The target was LafD, a protein of 104 residues in the form used here. The binding site was helical and mixed exposed hydrophobic side chains with charged ones. The starting design was a 79-residue minibinder that laid two helices against it.

Target sequence: MVSKHKVSPERFRHLAQLIHIATKTQDWHSLKRYDLQLRELLKVHKPYLKEPNFVGVIADVKAEHKAAIEALEKAMGELQTDMNVVNAQHERAQAYHLAMNLEY

Starting binder: EEEEEEEEEEEERMRRLRSEILETLAEVLEGAEETAAFLGEEEAEEEEEEVEALARRARRIVKAYPLGLSSYRFVPADD

The two are predicted to dock like this:
């Protein structure tokens, strides 16, 4: 039998908390690390994920992971919007500068 | 003139930072696609498909902005 410490729902719950915090603070580098850890933990615990003591914590992890994905999508959209605004401002500044040079 | 150079340097730093953040988002979504596949085996496959679409979208955005705004696909003047 594998060590009880390697088969523990609490590790999943802890990761869910870490993912939640990284998501709320927009700490994408940490989120990347926690997602990798979650993937490895899922692989190791694959035969146990259907057991009653894991079903609840896996549902919690899935909910936090989905929330993280939604936050990533929102951040990506906001960042794309910011970059579009910067582009428009930069083009206006260049056009203004060119127009001033042409006017005399 | 020193103010113009400092402002231009800050703008370039901010563009680089935005590109780095976007690349990080794409990397996280790509990893999350694989993670969602493991989670999907336990319930519905819908989340797996959603994450795959987001990862694909993130890769497209990164390709459009690899080093900043001026040299890439996302040009405002284009229809």
């Amino acid at each position: 039998m594998v060590s009880k410490h390697k088969v523990s729902p609490e590790r999943f719950r802890h990761l869910a908390q870490l993912i939640h915090i990284a998501t709320k603070t927009q700490d994408w580098h940490s989120l990347k690390r926690y997602d990798l850890q979650l993937r490895e933990l899922l692989k190791v615990h694959k035969p146990y994920l259907k057991e009653p003591n894991f079903v609840g914590v896996i549902a919690d992890v899935k909910a936090e992971h989905k929330a993280a994905i939604e936050a990533l999508e929102k951040a990506m959209g906001e960042l794309q919007t910011d970059m579009n605004v910067v582009n428009a401002q930069h083009e206006r500044a260049q056009a203004y500068h060119l127009a001033m040079n042409l006017e005399y | 003139e020193e103010e113009e150079e400092e402002e231009e340097e800050e703008e370039e730093r901010m563009r680089r930072l935005r590109s780095e953040i976007l690349e990080t988002l794409a990397e996280v979504l790509e990893g999350a696609e694989e993670t969602a596949a493991f989670l999907g085996e336990e319930e519905a496959e819908e989340e797996e498909e959603e994450v795959e679409a987001l990862a694909r979208r993130a890769r497209r955005i990164v390709k459009a902005y690899p080093l900043g705004l001026s040299s890439y696909r996302f040009v405002p003047a284009d229809d």

On the target, the site ran from W28 to K43 and from I58 to N87. All structures and outcomes below were computed, and none was confirmed by experiment. Each step made substitutions in the parent sequence, meaning the best binder up to that point.

## Step 1: V51L and F74H

V51L with F74H appeared to have no effect on predicted binding, so the parent sequence stayed. On binder helix 2, leucine met target I69 just as valine had, a swap between similar hydrophobic residues. The binder's loop residue F74 had only grazed target N84 and N87, and histidine made no lasting contact.

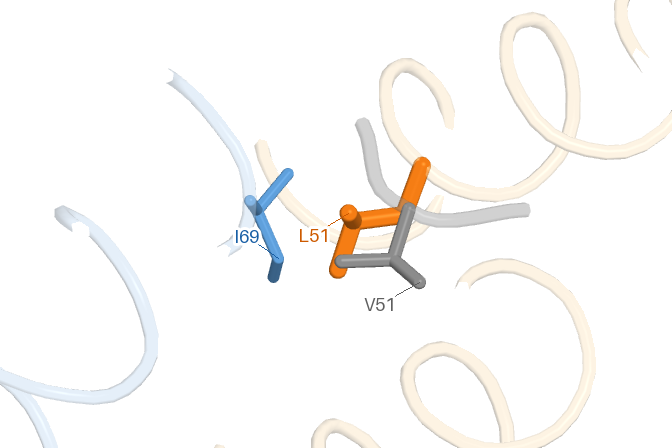
V51L beside target I69, with the old side chain in gray, the new one in orange and target residues in blue. The close-ups each come from a single predicted structure, whose polar contacts are dashed; the text follows the consensus of the predictions, so the two can differ.

## Step 2: V28L, Y65S and L69V

The combination of V28L, Y65S and L69V was a predicted regression and was dropped. The variant could not be placed reliably on the target. Binder V28 had sat among target L31, K32 and L72, where leucine may have been too bulky. Serine removed the loop tyrosine that met target M83 and N84, while binder L69 had no regular contact to lose.

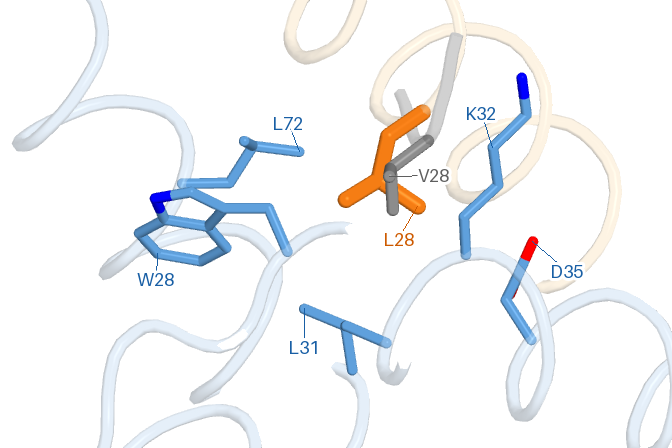
V28L with target W28, L31, K32, D35 and L72.

## Step 3: A36W and A44Y

With A36W and A44Y installed, the binder was predicted to be inferior and was discarded. No dependable model of the complex emerged. Binder A36 had lain at the edge of target H65, and A44 had no consistent contact. Large aromatic rings may not have fitted in place of these alanines.

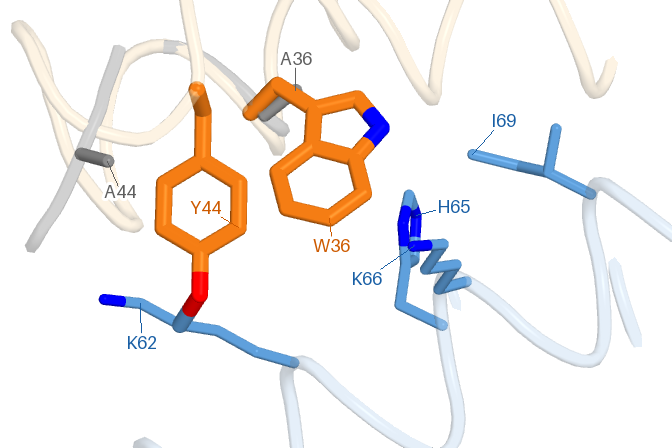
A36W and A44Y with target K62, H65, K66 and I69.

## Step 4: G31V, E34Q and L54A

G31V, E34Q and L54A probably made a worse binder, by prediction, and were not kept. On helix 1, V31 added contact with target K32, D35 and L36, but Q34 reduced a salt bridge with target R39 to a hydrogen bond. On helix 2, alanine no longer reached target E73. Binder T24 also left target W28 and H29, so the losses may have outweighed the added packing.

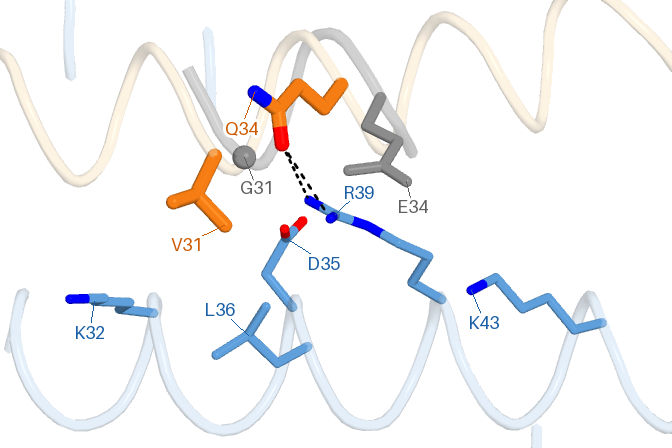
G31V and E34Q with target K32, D35, L36, R39 and K43.

## Step 5: R18S, L22V and L29I

R18S, L22V and L29I appeared to leave predicted binding unchanged, and the parent sequence stood. On helix 1, serine gave up the arginine's contact with target L79 and M83. V22 still met target L79, and I29 reached M76 as well as L72. Either the arginine mattered little or other changes offset its loss.

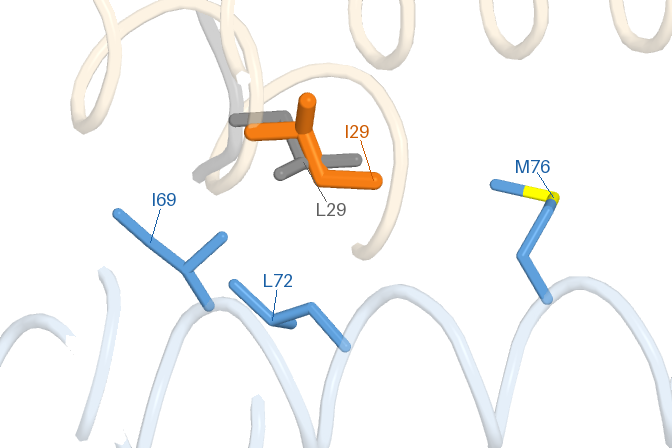
L29I with target I69, L72 and M76.

## Step 6: R15L and S19V

R15L with S19V was a predicted improvement and became the parent sequence. Neither of the original helix 1 residues had held a contact. L15 now rested against target M83 and V86, V19 brushed M83, and binder L22 reached target M76. Covering more of this hydrophobic surface was a plausible benefit, though neither substitution was tested alone.

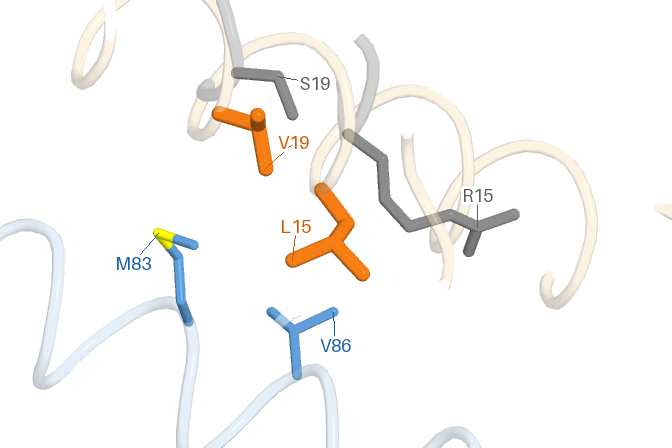
R15L and S19V with target M83 and V86.

## Step 7: T35Q and L54E

With T35Q and L54E in place, the binder was predicted to be far inferior and was rejected. Its position on the target became uncertain. Binder T35 had hydrogen-bonded to target D35 and R39 while nestling against L38 and H65, an arrangement the longer glutamine might not reproduce. L54E put a negative charge where leucine had touched target E73, inviting repulsion.

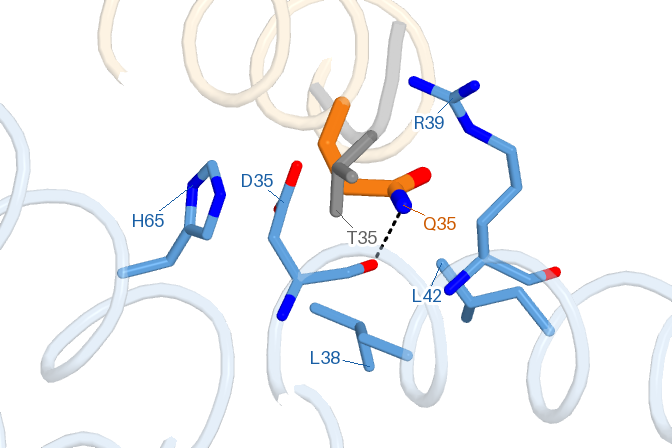
T35Q with target D35, L38, R39, L42 and H65.

## Step 8: A36I, F38V and L39F

A36I, F38V and L39F gave what was probably a better binder in the modelling, and all were carried forward. Late in helix 1, F39 kept the leucine's contacts with target L42 and K62 and traded H65 for I58 and V61, suggesting that the ring filled a hydrophobic recess. V38 still met target R39, L42 and K43 despite its smaller size. I36 only skimmed target H65 and I69.

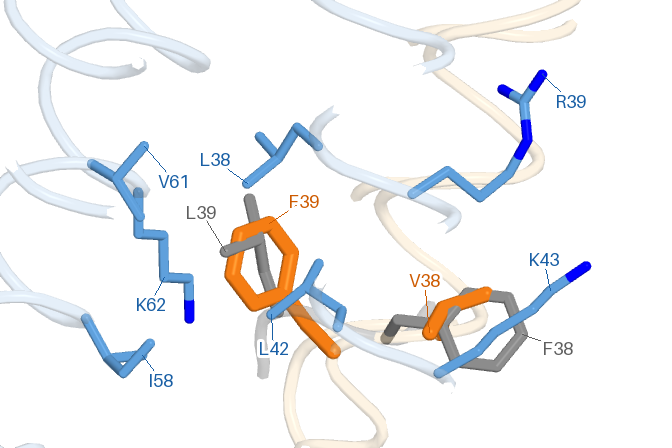
L39F and F38V with target L38, R39, L42, K43, I58, V61 and K62.

## Step 9: R18N, L54K and I61P

R18N, L54K and I61P appeared to impair predicted binding severely and were discarded. N18 lost the salt bridge that arginine had been making with target D82. On helix 2, K54 lost target E73 and M76, and P61 lost M76, Q80 and M83. The binder shifted on the target, perhaps partly because proline disrupts helical hydrogen bonding.

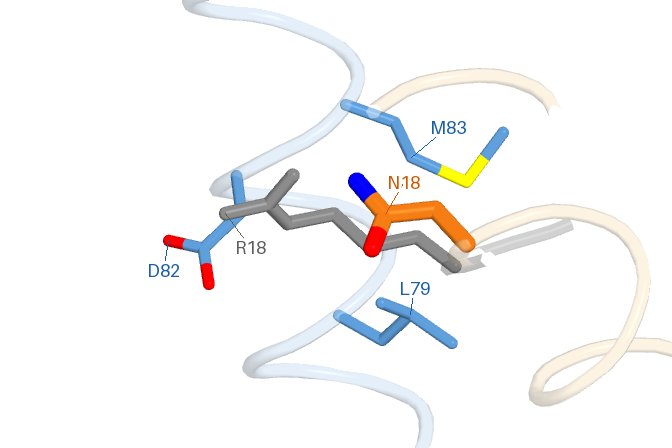
R18N with target L79, D82 and M83.

## Step 10: L25Q and F39L

L25Q with F39L was a predicted regression from the parent sequence, which was retained. Q25 put a polar amide against target W28, L72 and M76 and lost the leucine's contact with A75. Restoring leucine at binder position 39 kept target L42 but gave up I58, V61 and K62. Both plausibly weakened hydrophobic packing.

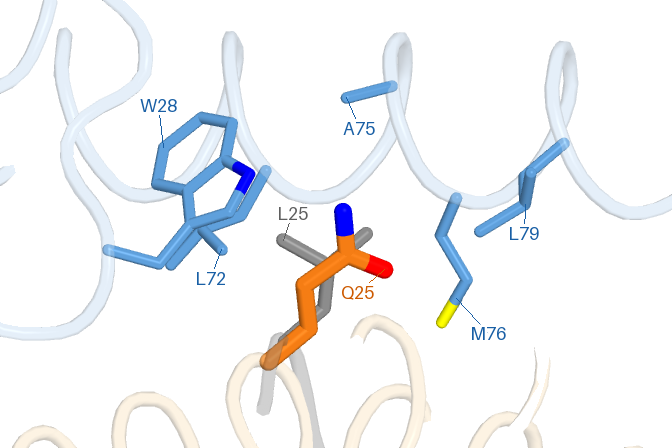
L25Q with target W28, L72, A75, M76 and L79.

## Step 11: V28T and E41D

With V28T and E41D installed, the binder was predicted to be superior and became the parent sequence. Threonine, close to valine in shape, met the same target residues, L31, K32 and L72. In the binder's loop, the shorter D41 kept the salt bridge to target K62 without lying along its side chain. These contacts did not explain the gain.

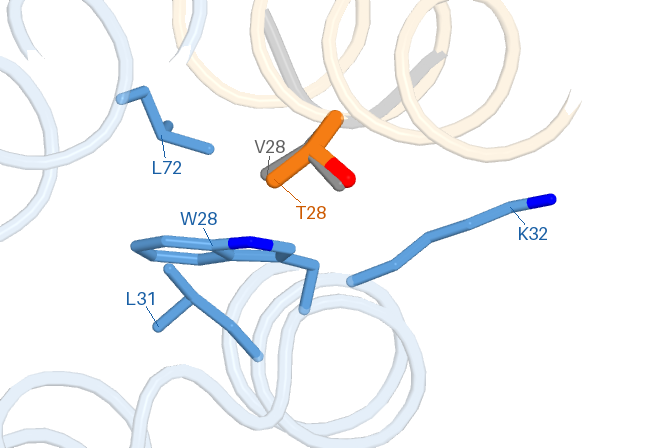
V28T with target W28, L31, K32 and L72.

## Step 12: V51T and Y65F

V51T with Y65F was probably a neutral change, as modelled, and was not adopted. T51 loosened the contact with target I69, although binder I36 moved closer to it. F65 stayed against target M83 but lost N84 and N87, including the tyrosine's hydrogen bond to N84.

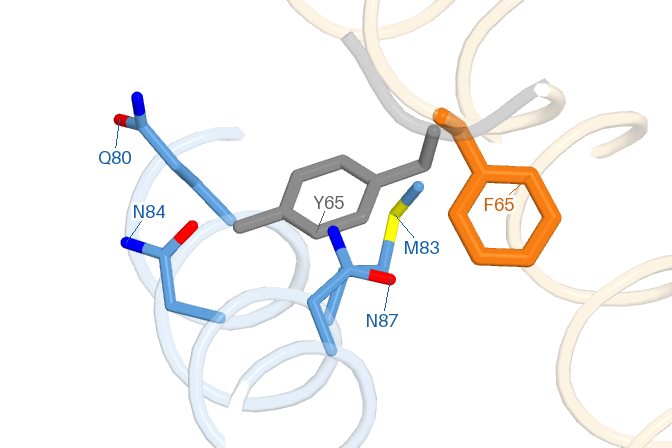
Y65F with target Q80, M83, N84 and N87.

## Step 13: E27Q and Y65F

E27Q with Y65F appeared to make no difference to predicted binding, leaving the parent sequence in place. On helix 1, Q27 replaced the salt bridge to target K32 with a hydrogen bond. F65 touched target M83 and N87 but again lost N84. Neither the charge nor the hydroxyl seemed essential.

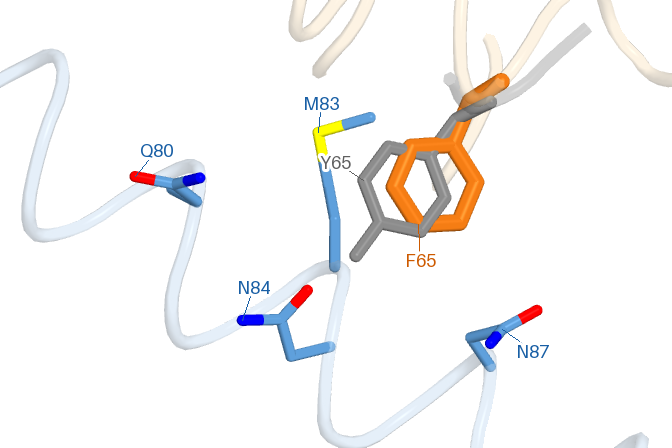
Y65F shown among target Q80, M83, N84 and N87.

## Step 14: L54F and Y72I

The pairing of L54F and Y72I was a large predicted regression and was dropped. F54 met target E73 and M76 as leucine had, and binder position 72 had no stable contact before or after. However, binder L22 and I61 lost target M76, and L25 lost target L72. The larger ring may have displaced neighboring packing, though an effect of Y72I on the fold could not be excluded.

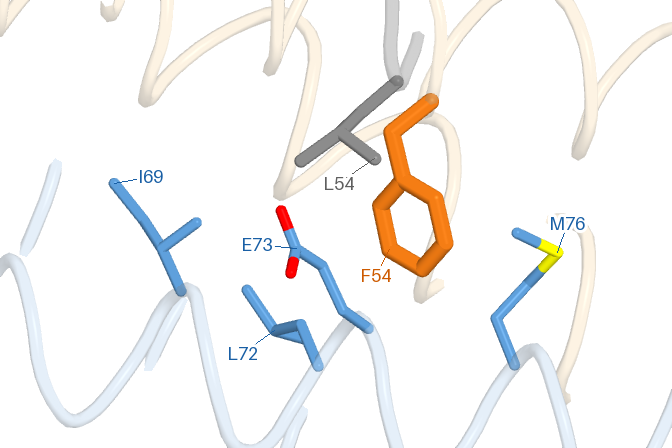
L54F with target I69, L72, E73 and M76.

## Step 15: L29I, V51I and L54Q

With L29I, V51I and L54Q, the binder was predicted to be much weaker and was set aside. I29 and I51 preserved contact with target L72 and I69, respectively. Q54 kept target E73 but lost M76, and nearby binder R57 lost M76 and Q80. L54Q was the likeliest cause, since the other positions had tolerated similar changes.

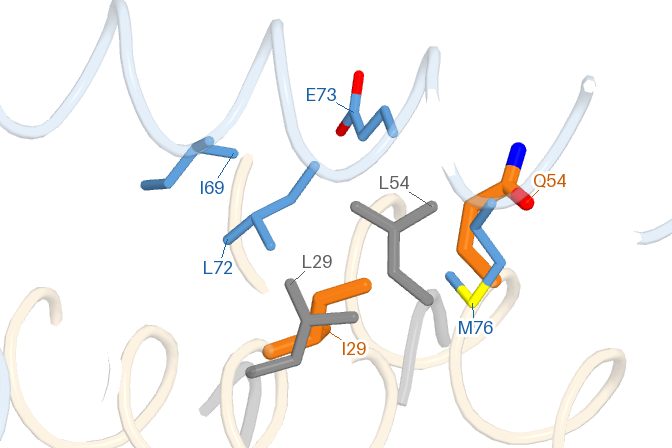
L54Q and L29I with target I69, L72, E73 and M76.

## Step 16: L25E and E27R

L25E and E27R probably made a far worse binder, according to the prediction, and were rejected. E25 hydrogen-bonded to target W28 but lost A75 and M76, placing a charge in a hydrophobic patch. R27 remained beside target K32, turning a salt bridge into a meeting of like charges. Either could have been costly.

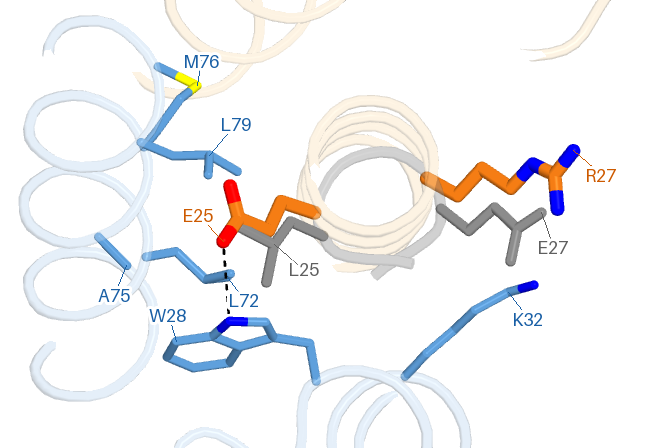
L25E and E27R with target W28, K32, L72, A75, M76 and L79.

## Step 17: E27P and E47D

E27P with E47D appeared to impair predicted binding and was not kept. P27 lost the salt bridge and scarcely reached target K32, while D47 on helix 2 lost only a marginal contact with target K62. Because glutamine had been tolerated at position 27, distortion of helix 1 by proline seemed a likelier cause than loss of charge.

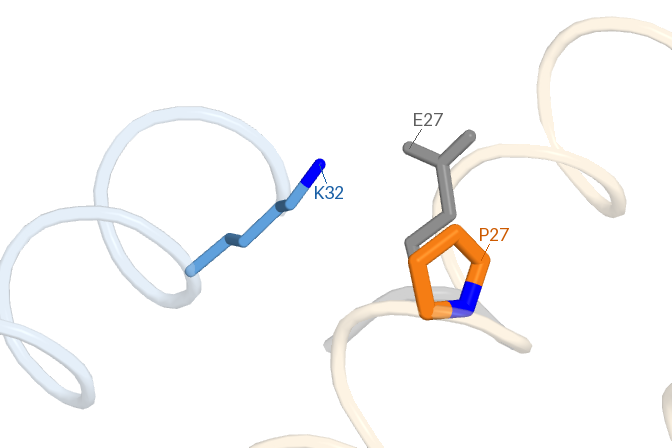
E27P with target K32.

## Step 18: L15A and E34D

L15A with E34D brought no predicted change from the parent sequence, which was retained. A15 lost target M83 and V86, and D34 stayed against target R39 without the salt bridge. Neither interaction seemed indispensable, which cautioned against crediting L15 alone for the gain in step 6.

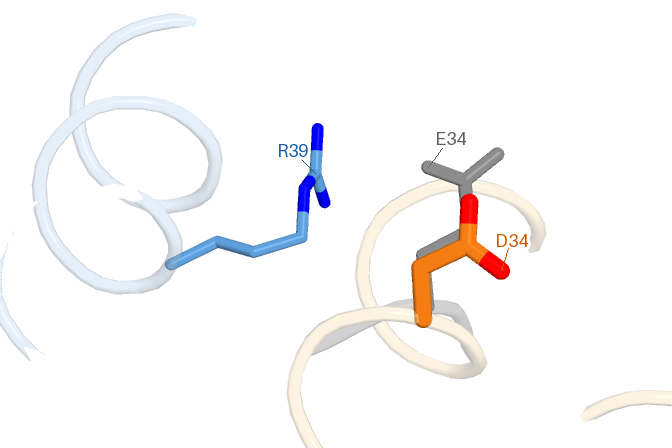
E34D with target R39.

## The resulting design

The best design was the one from step 11, carrying R15L, S19V, V28T, A36I, F38V, L39F and E41D. It was predicted to bind far better than the starting design, and its interface was modelled with confidence.

Final binder: EEEEEEEEEEEERMLRLRVEILETLAETLEGAEETIAVFGDEEAEEEEEEVEALARRARRIVKAYPLGLSSYRFVPADD

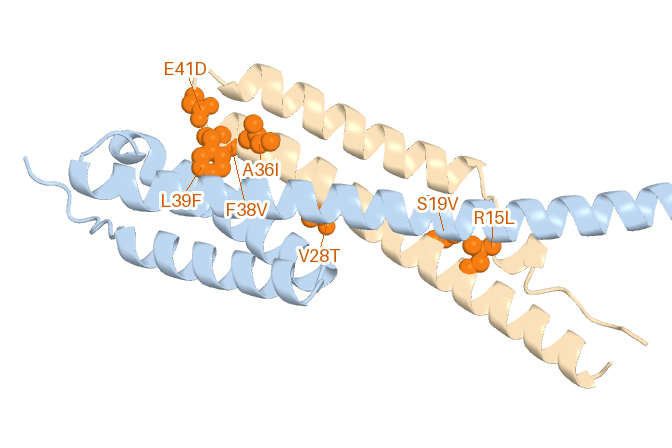
The final complex, with the target in pale blue, the binder in pale orange and side chains that differ from the start as orange spheres.

## What the target favored

The predictions favored hydrophobic coverage of target W28, L72, A75, M76, L79 and M83, supplied by binder I21, L22, L25, L29, L54 and I61. Leucine was the preferred choice at binder positions 25 and 54: every variant replacing either fared worse, although all carried other substitutions. Phenylalanine at binder position 39 appeared to suit the recess formed by target L42, I58, V61 and K62.

Compact side chains were favored at binder position 28, facing target L31, K32 and L72, and at position 35, where threonine hydrogen-bonded to target D35 and R39. Acidic binder residues complemented target K32, R39 and K62, though the salt bridges from E27 and E34 seemed dispensable. Binder positions 15, 51 and 65 tolerated some variation.

The predictions argued against polar or charged residues in the hydrophobic patch, like charges facing target K32 or E73, proline in the contacting helices, and large aromatics introduced together at binder positions 36 and 44.